Scientist: The target is an FG-GAP-like repeat-containing protein from Actinomycetes.

Target sequence: NTPVASWKSAPNSWHLPFVTLESGDFNGDGRDDIAVWYAYSAGHDTLFTFTANIKGGFNAPFASHTQQAGRWDVKESKFATGDFDGDGRDDLAALYGYPDGSLKMHTFRTNPTGGFTSNVMS

Starting minibinder: QRLRARPFRGGGGRLYSMSIPPDAELVESVRRISPNRVRAALTVRDKRGNEQELYRLTVNASSAARRRRAVRKFRRNARRLRRLYRSYRQ

Predicted complex (target, then binder):
Amino acid sequence: NTPVASWKSAPNSWHLPFVTLESGDFNGDGRDDIAVWYAYSAGHDTLFTFTANIKGGFNAPFASHTQQAGRWDVKESKFATGDFDGDGRDDLAALYGYPDGSLKMHTFRTNPTGGFTSNVMS
Amino acid sequence: QRLRARPFRGGGGRLYSMSIPPDAELVESVRRISPNRVRAALTVRDKRGNEQELYRLTVNASSAARRRRAVRKFRRNARRLRRLYRSYRQ
Repeated sequence: NTPVASWKSAPNSWHLPFVTLESGDFNGDGRDDIAVWYAYSAGHDTLFTFTANIKGGFNAPFASHTQQAGRWDVKESKFATGDFDGDGRDDLAALYGYPDGSLKMHTFRTNPTGGFTSNVMS
Repeated sequence: QRLRARPFRGGGGRLYSMSIPPDAELVESVRRISPNRVRAALTVRDKRGNEQELYRLTVNASSAARRRRAVRKFRRNARRLRRLYRSYRQ
């Protein structure tokens, strides 16, 4: 009953401390997928999607959204997923905290492939 | 003549990108606004009593089952958003 790997990264290409994971049905196919928020040491951040396949594993990830360096500090962020816009695909909510104690909600909507679009007026 | 438009996918949902005060109350409401329409909202209320909707879900459906299903989705999402907000208050 050994687990079978469904995807492997290239050696040394992903560093776990830079990874934040969220789950949800991002492409609307009824299977929960994985979103990775990857915070690069260069200061930019990228959202990747691993869609679930029918064999119980995950397809290779694709990148769909990048925040420019200096725009986002993931340590100040907390995330939730859900179908917030009612279109049948889960979206990503991010609540961002500032040093003065103020908070801002951001919404990243998904397209039919499970990729994330730019944060828009929701 | 045009054919009847297909109903939109169970009504409109909107999670607003907005600033939230750190000491706000998140208030939930569900209202039947017409025989086929339900509007559910999660509203940020500041300590002065000013309110702004953070999240809403509207369903327009003749089926009571579809209206109930939409309300359950709203409540699940509202619980997730409340948990997210509480993580900053602690």

Colleague: All structures and binding effects here are model predictions, and none is an experimental finding.

Scientist: Take the starting binder as the template, our best design so far. With isoleucine in place of its Leu54, how does affinity compare?

Colleague: Predicted affinity is lower, so the template stays. Both side chains rest against the target's Met105, so the contacts don't explain the loss. Isoleucine branches next to the backbone, which may suit this strand position less well.

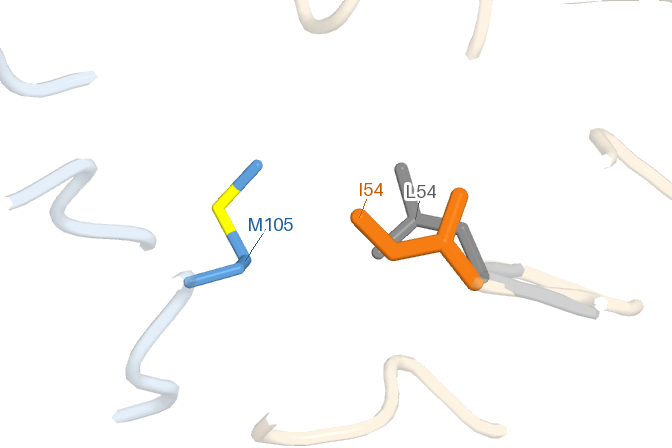
Isoleucine in place of binder Leu54 beside target Met105, with the old side chain gray, the new one orange and target residues blue. Here and below, any dashes link polar atoms that lie close in one sampled model; the text follows the consensus of the predictions, so the two can differ.

Scientist: Is proline in place of Leu15 good or bad for binding?

Colleague: Very bad, the predictions say, and no reliable pose emerges. Leu15 packs against the target's Phe84, Met105 and Thr107, and its backbone hydrogen-bonds to Thr107. Proline lacks both leucine's reach and a backbone NH, and probably distorts the strand.

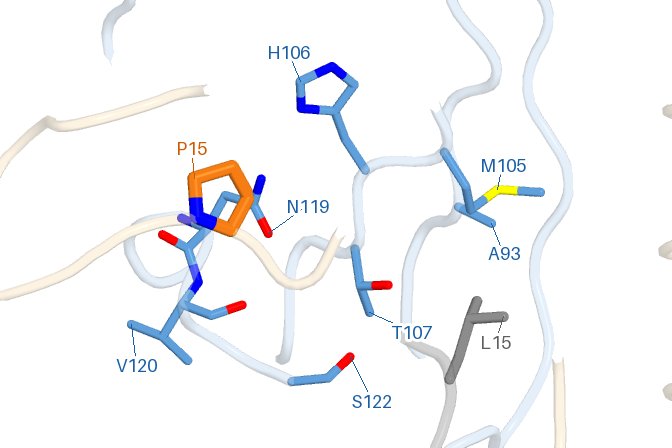
Proline in place of binder Leu15, overlaid on the template's pose near target Met105, His106 and Thr107.

Scientist: Does threonine in place of Leu81 give the target a stronger partner?

Colleague: No, a far weaker one is predicted, with an uncertain binding position. From the binder's helix, Leu81 meets the target's Phe84. Shorter, more polar threonine presumably covers that ring poorly.

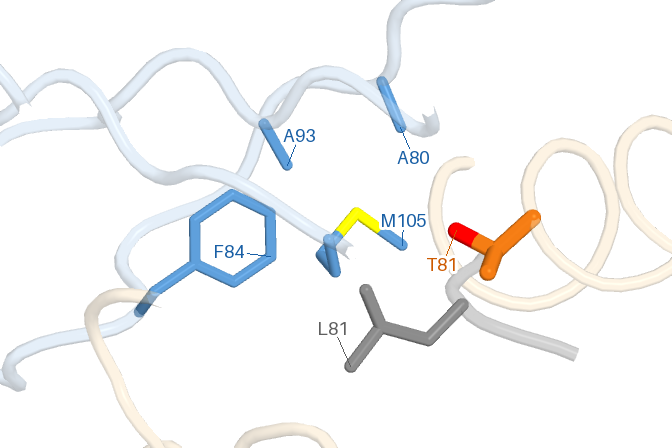
Threonine in place of binder Leu81, with target Ala80, Phe84, Ala93 and Met105.

Scientist: If we skip asparagine in place of Ser17, do we miss a better binder?

Colleague: Yes, it is predicted to bind better, and it becomes the template. The loop serine only grazes the target around His106, whereas asparagine packs against that residue. Its extra length probably helps it bring a polar group to the surface.

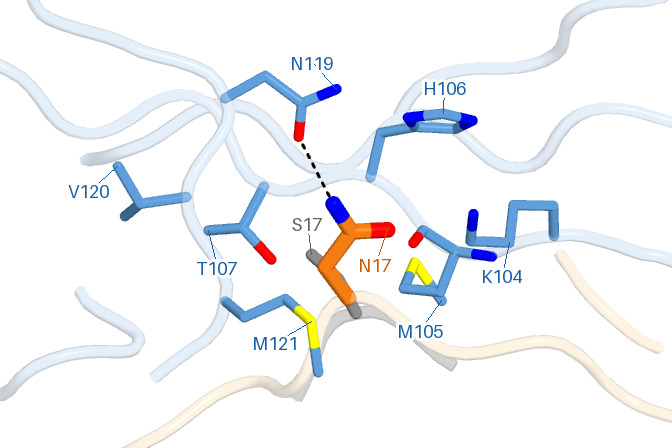
Asparagine in place of binder Ser17, near target Met105, His106 and Thr107.

Scientist: Does binding survive serine in place of Tyr16 together with tyrosine in place of Asn17?

Colleague: It weakens in the prediction, so we keep the template. Binder position 16 has little target contact either way. Tyr17 extends beyond the target's His106 to Lys104, Val120 and Met121, but broader contact doesn't make the pair better. Either change could be responsible.

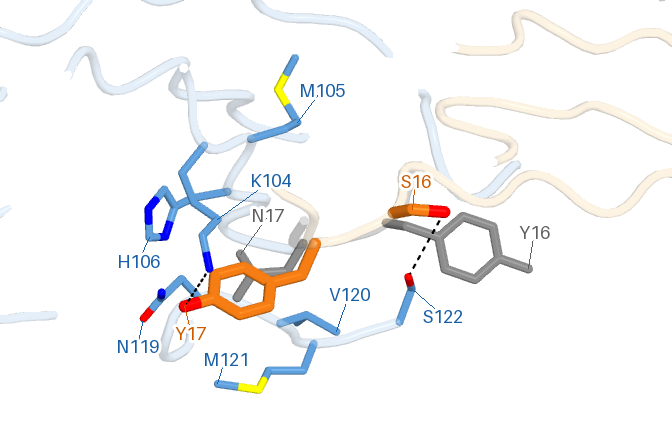
Serine and tyrosine in place of binder Tyr16 and Asn17, near target Lys104, His106, Val120 and Met121.

Scientist: How does affinity compare with asparagine in place of Arg89?

Colleague: Computed affinity is comparable, and Arg89 stays. It hydrogen-bonds to the backbone of the target's Gly101 and lies against Leu103, while asparagine merely brushes Leu103. These contacts at the end of the helix appear dispensable.

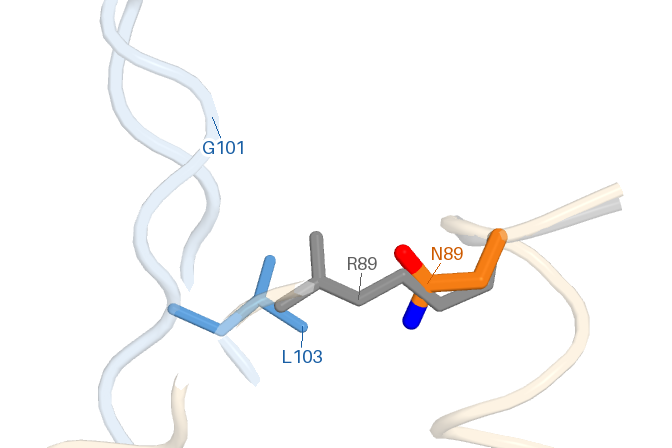
Asparagine in place of binder Arg89, with target Gly101 and Leu103.

Scientist: Arginine in place of Pro22, plus methionine in place of Tyr88: good or bad?

Colleague: Good for predicted binding, and both enter the template. Pro22 sits against the target's Gly101 and Ser102. Arginine keeps the Gly101 contact, hydrogen-bonds to its backbone and reaches Leu103.

Met88 gives up tyrosine's hydrogen bonds to the target backbone at Glu76, Lys78 and Leu95. It still packs on the target's Lys78, Leu95 and Leu103, and trades Gly97 for Ser77 and Tyr96. A flexible, nonpolar chain may fit this patch well, but the trial can't apportion the credit.

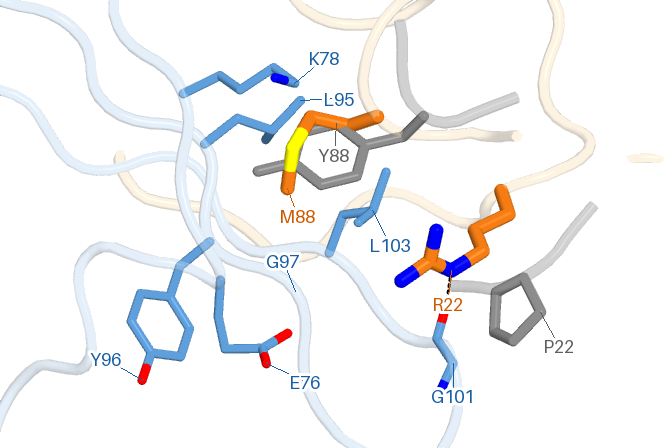
Arginine and methionine in place of binder Pro22 and Tyr88, with target Lys78, Leu95, Gly101 and Leu103.

Scientist: Do aspartate in place of Ser19 and isoleucine in place of Leu84 make a stronger partner?

Colleague: No, the predictions give an equivalent one, so neither is kept. Binder position 19 stays at the fringe of the target's Lys104. Ile84 retains leucine's contacts with the target's Lys78, Phe79, Ala80 and Leu95 but loses Met105. The binder's Leu81 picks up that methionine, perhaps compensating.

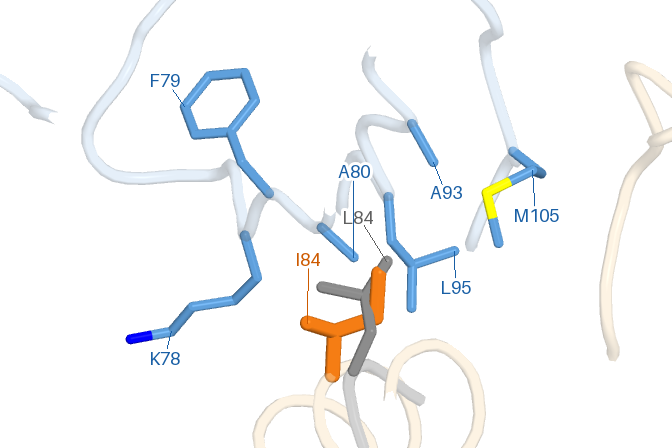
Isoleucine in place of binder Leu84, with target Lys78, Phe79, Leu95 and Met105.

Scientist: Would passing over methionine in place of Leu54 cost us a better binder?

Colleague: No, expected binding is about the same, and leucine stays. Methionine also packs on the target's Met105. Unlike isoleucine, neither branches beside the backbone, which supports the idea that shape matters here.

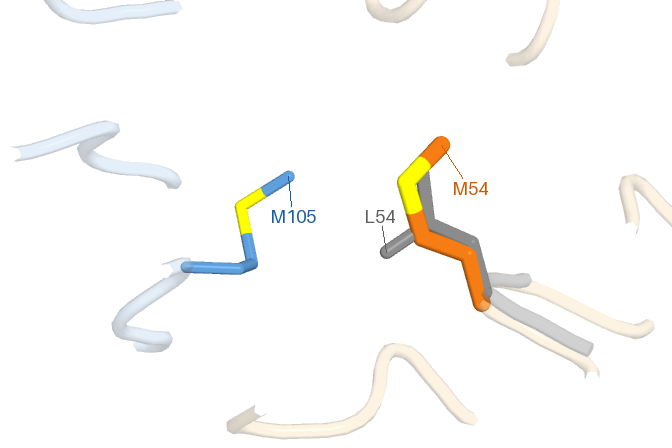
Methionine in place of binder Leu54, beside target Met105.

Scientist: Does binding come through glutamine in place of Arg14 intact?

Colleague: Yes, intact in the model, though with no gain to carry forward. Both residues form a backbone-to-backbone hydrogen bond with the target's Phe84, which needs no positive charge.

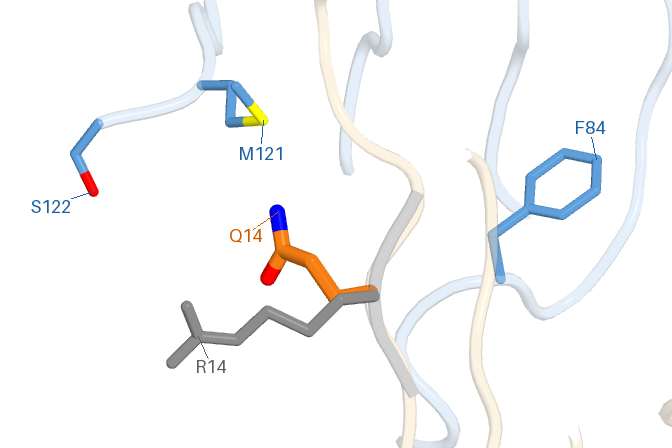
Glutamine in place of binder Arg14, with target Phe84, Met121 and Ser122.

Scientist: What happens to affinity with valine in place of Tyr55?

Colleague: It is predicted to fall, so tyrosine stays. Tyr55 packs against the target's Phe84, which valine hardly reaches. The binder's Arg14 also loses its backbone bond to that residue, and Leu15 loses contact with the target's Met105. The large ring seems to support the neighbouring interface too.

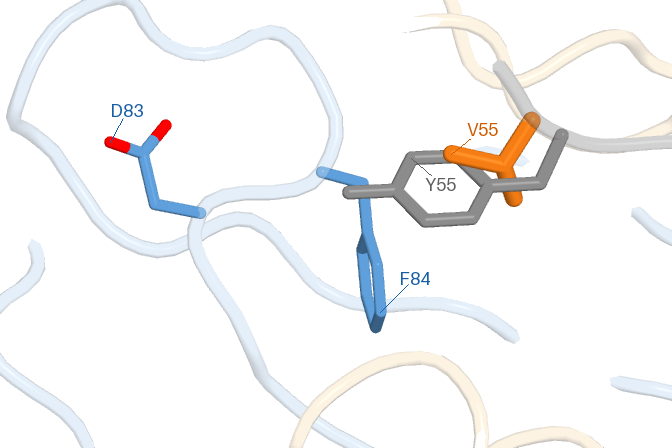
Valine in place of binder Tyr55, with target Asp83 and Phe84.

Scientist: Is valine in place of Leu15, with serine in place of Asn17, good or bad?

Colleague: Very bad for modelled binding, so the template stands. Val15 keeps the target's Phe84 but loses Met105 and Thr107. In this template, Asn17 packs on the target's His106 and Met121 and hydrogen-bonds to both the backbone and side chain of Thr107. Serine offers only a bond to the Met105 backbone. Serine already fared worse than asparagine, so valine's share is unclear.

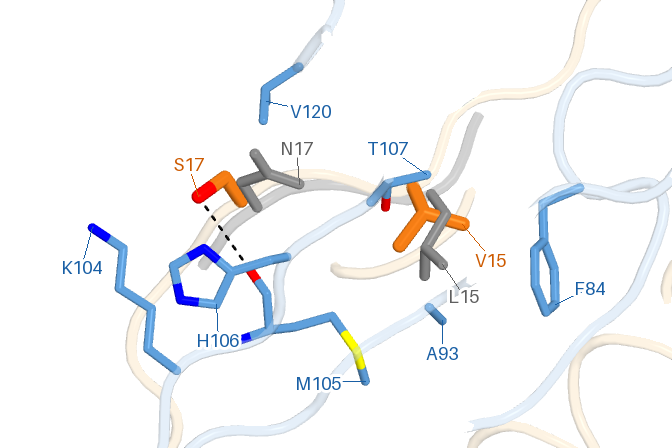
Valine and serine in place of binder Leu15 and Asn17, with target Phe84, Met105, His106 and Thr107.

Scientist: Does the target get a stronger partner from valine in place of Gly11 and aspartate in place of Asn17?

Colleague: No, an equivalent one is expected, and neither change is kept. Val11 loses glycine's backbone bond with the target's Gly86. Asp17 loses the target's Met121 but preserves the His106 packing and the bonds to Thr107. That suggests asparagine's shape and hydrogen bonding matter more than its neutrality.

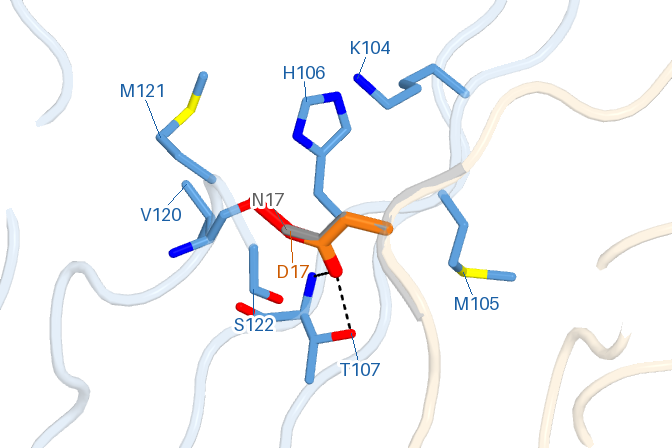
Aspartate in place of binder Asn17, with target His106, Thr107 and Met121.

Scientist: Would leaving out serine in place of Arg6, paired with asparagine in place of Gly13, mean missing an improvement?

Colleague: No, predicted binding is similar, so the template holds. Arg6 only skims the target's Gly88, and serine makes no lasting contact. Asn13 exchanges glycine's backbone bond with the target's Asp85 for packing on Asp85 and Gly86. This edge seems tolerant.

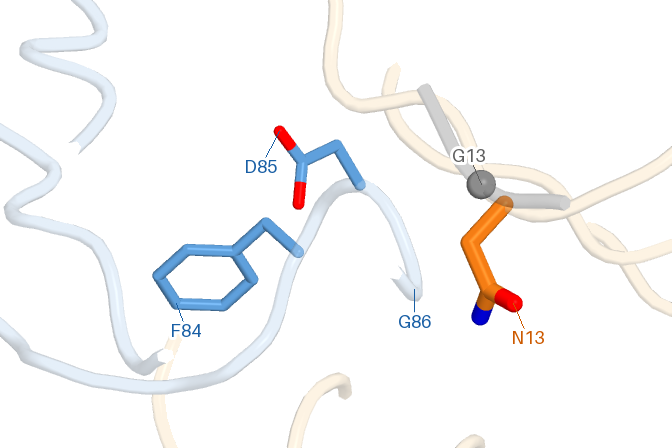
Asparagine in place of binder Gly13, with target Phe84, Asp85 and Gly86.

Scientist: Does binding hold up with phenylalanine in place of Leu81?

Colleague: No, it weakens sharply in the prediction, and leucine stays. The ring keeps the target's Phe84 and adds Met105. However, the binder's Asn77 loses its bond to the target's Asp83 backbone, and the binder's Leu84 loses the target's Ala80 and Met105. The extra bulk may displace the helix. Together with threonine's result, this suggests a close fit for leucine.

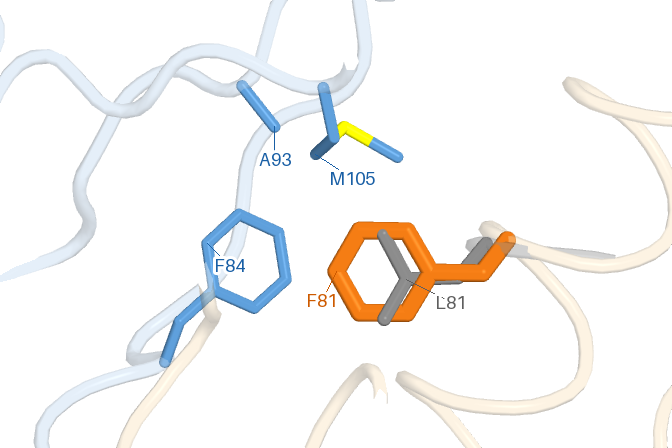
Phenylalanine in place of binder Leu81, with target Phe84, Ala93 and Met105.

Scientist: How does affinity compare with lysine in place of Arg2 and isoleucine in place of Met18?

Colleague: Predicted affinity is roughly unchanged, so neither is adopted. Binder position 2 has no stable target contact either way. Ile18 preserves methionine's backbone pairing with the target's Met105, as one would expect of a residue comfortable in strands.

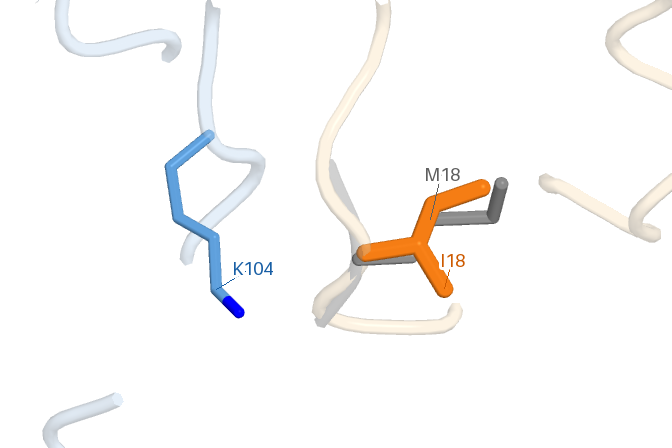
Isoleucine in place of binder Met18, near target Lys104.

Scientist: Which design is best overall?

Colleague: The one with asparagine in place of Ser17, arginine in place of Pro22 and methionine in place of Tyr88. It is predicted to bind better than the start, with a confidently modelled interface.

Its sequence: QRLRARPFRGGGGRLYNMSIPRDAELVESVRRISPNRVRAALTVRDKRGNEQELYRLTVNASSAARRRRAVRKFRRNARRLRRLYRSMRQ

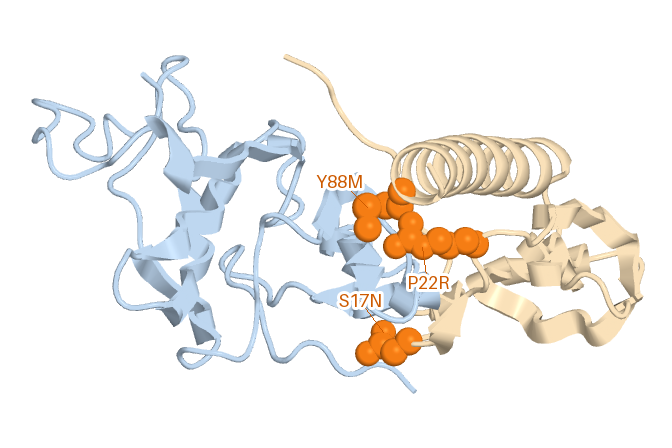
The whole final complex, with the target pale blue, the binder pale orange and side chains that differ from the start as orange spheres.

Scientist: What does this target want from a binder?

Colleague: The predictions favor well-fitted hydrophobic cover for the target's Phe84 and Met105: on the binder, leucine at 15 and 81, a large ring at 55, and leucine or methionine at 54. Binder positions 18 and 20 pair their backbones with the target's Met105 and Leu103, while nonpolar side chains at 84 and 88 lie over its Leu95 region. At binder position 17 they favor asparagine, or probably aspartate, beside the target's His106 and Thr107. Arg22 and Met88 are supported as a pair.

In the binder, they argue against proline at 15, isoleucine at 54, valine at 55, and either threonine or phenylalanine at 81. Fit appears to matter more than simply touching more of the target.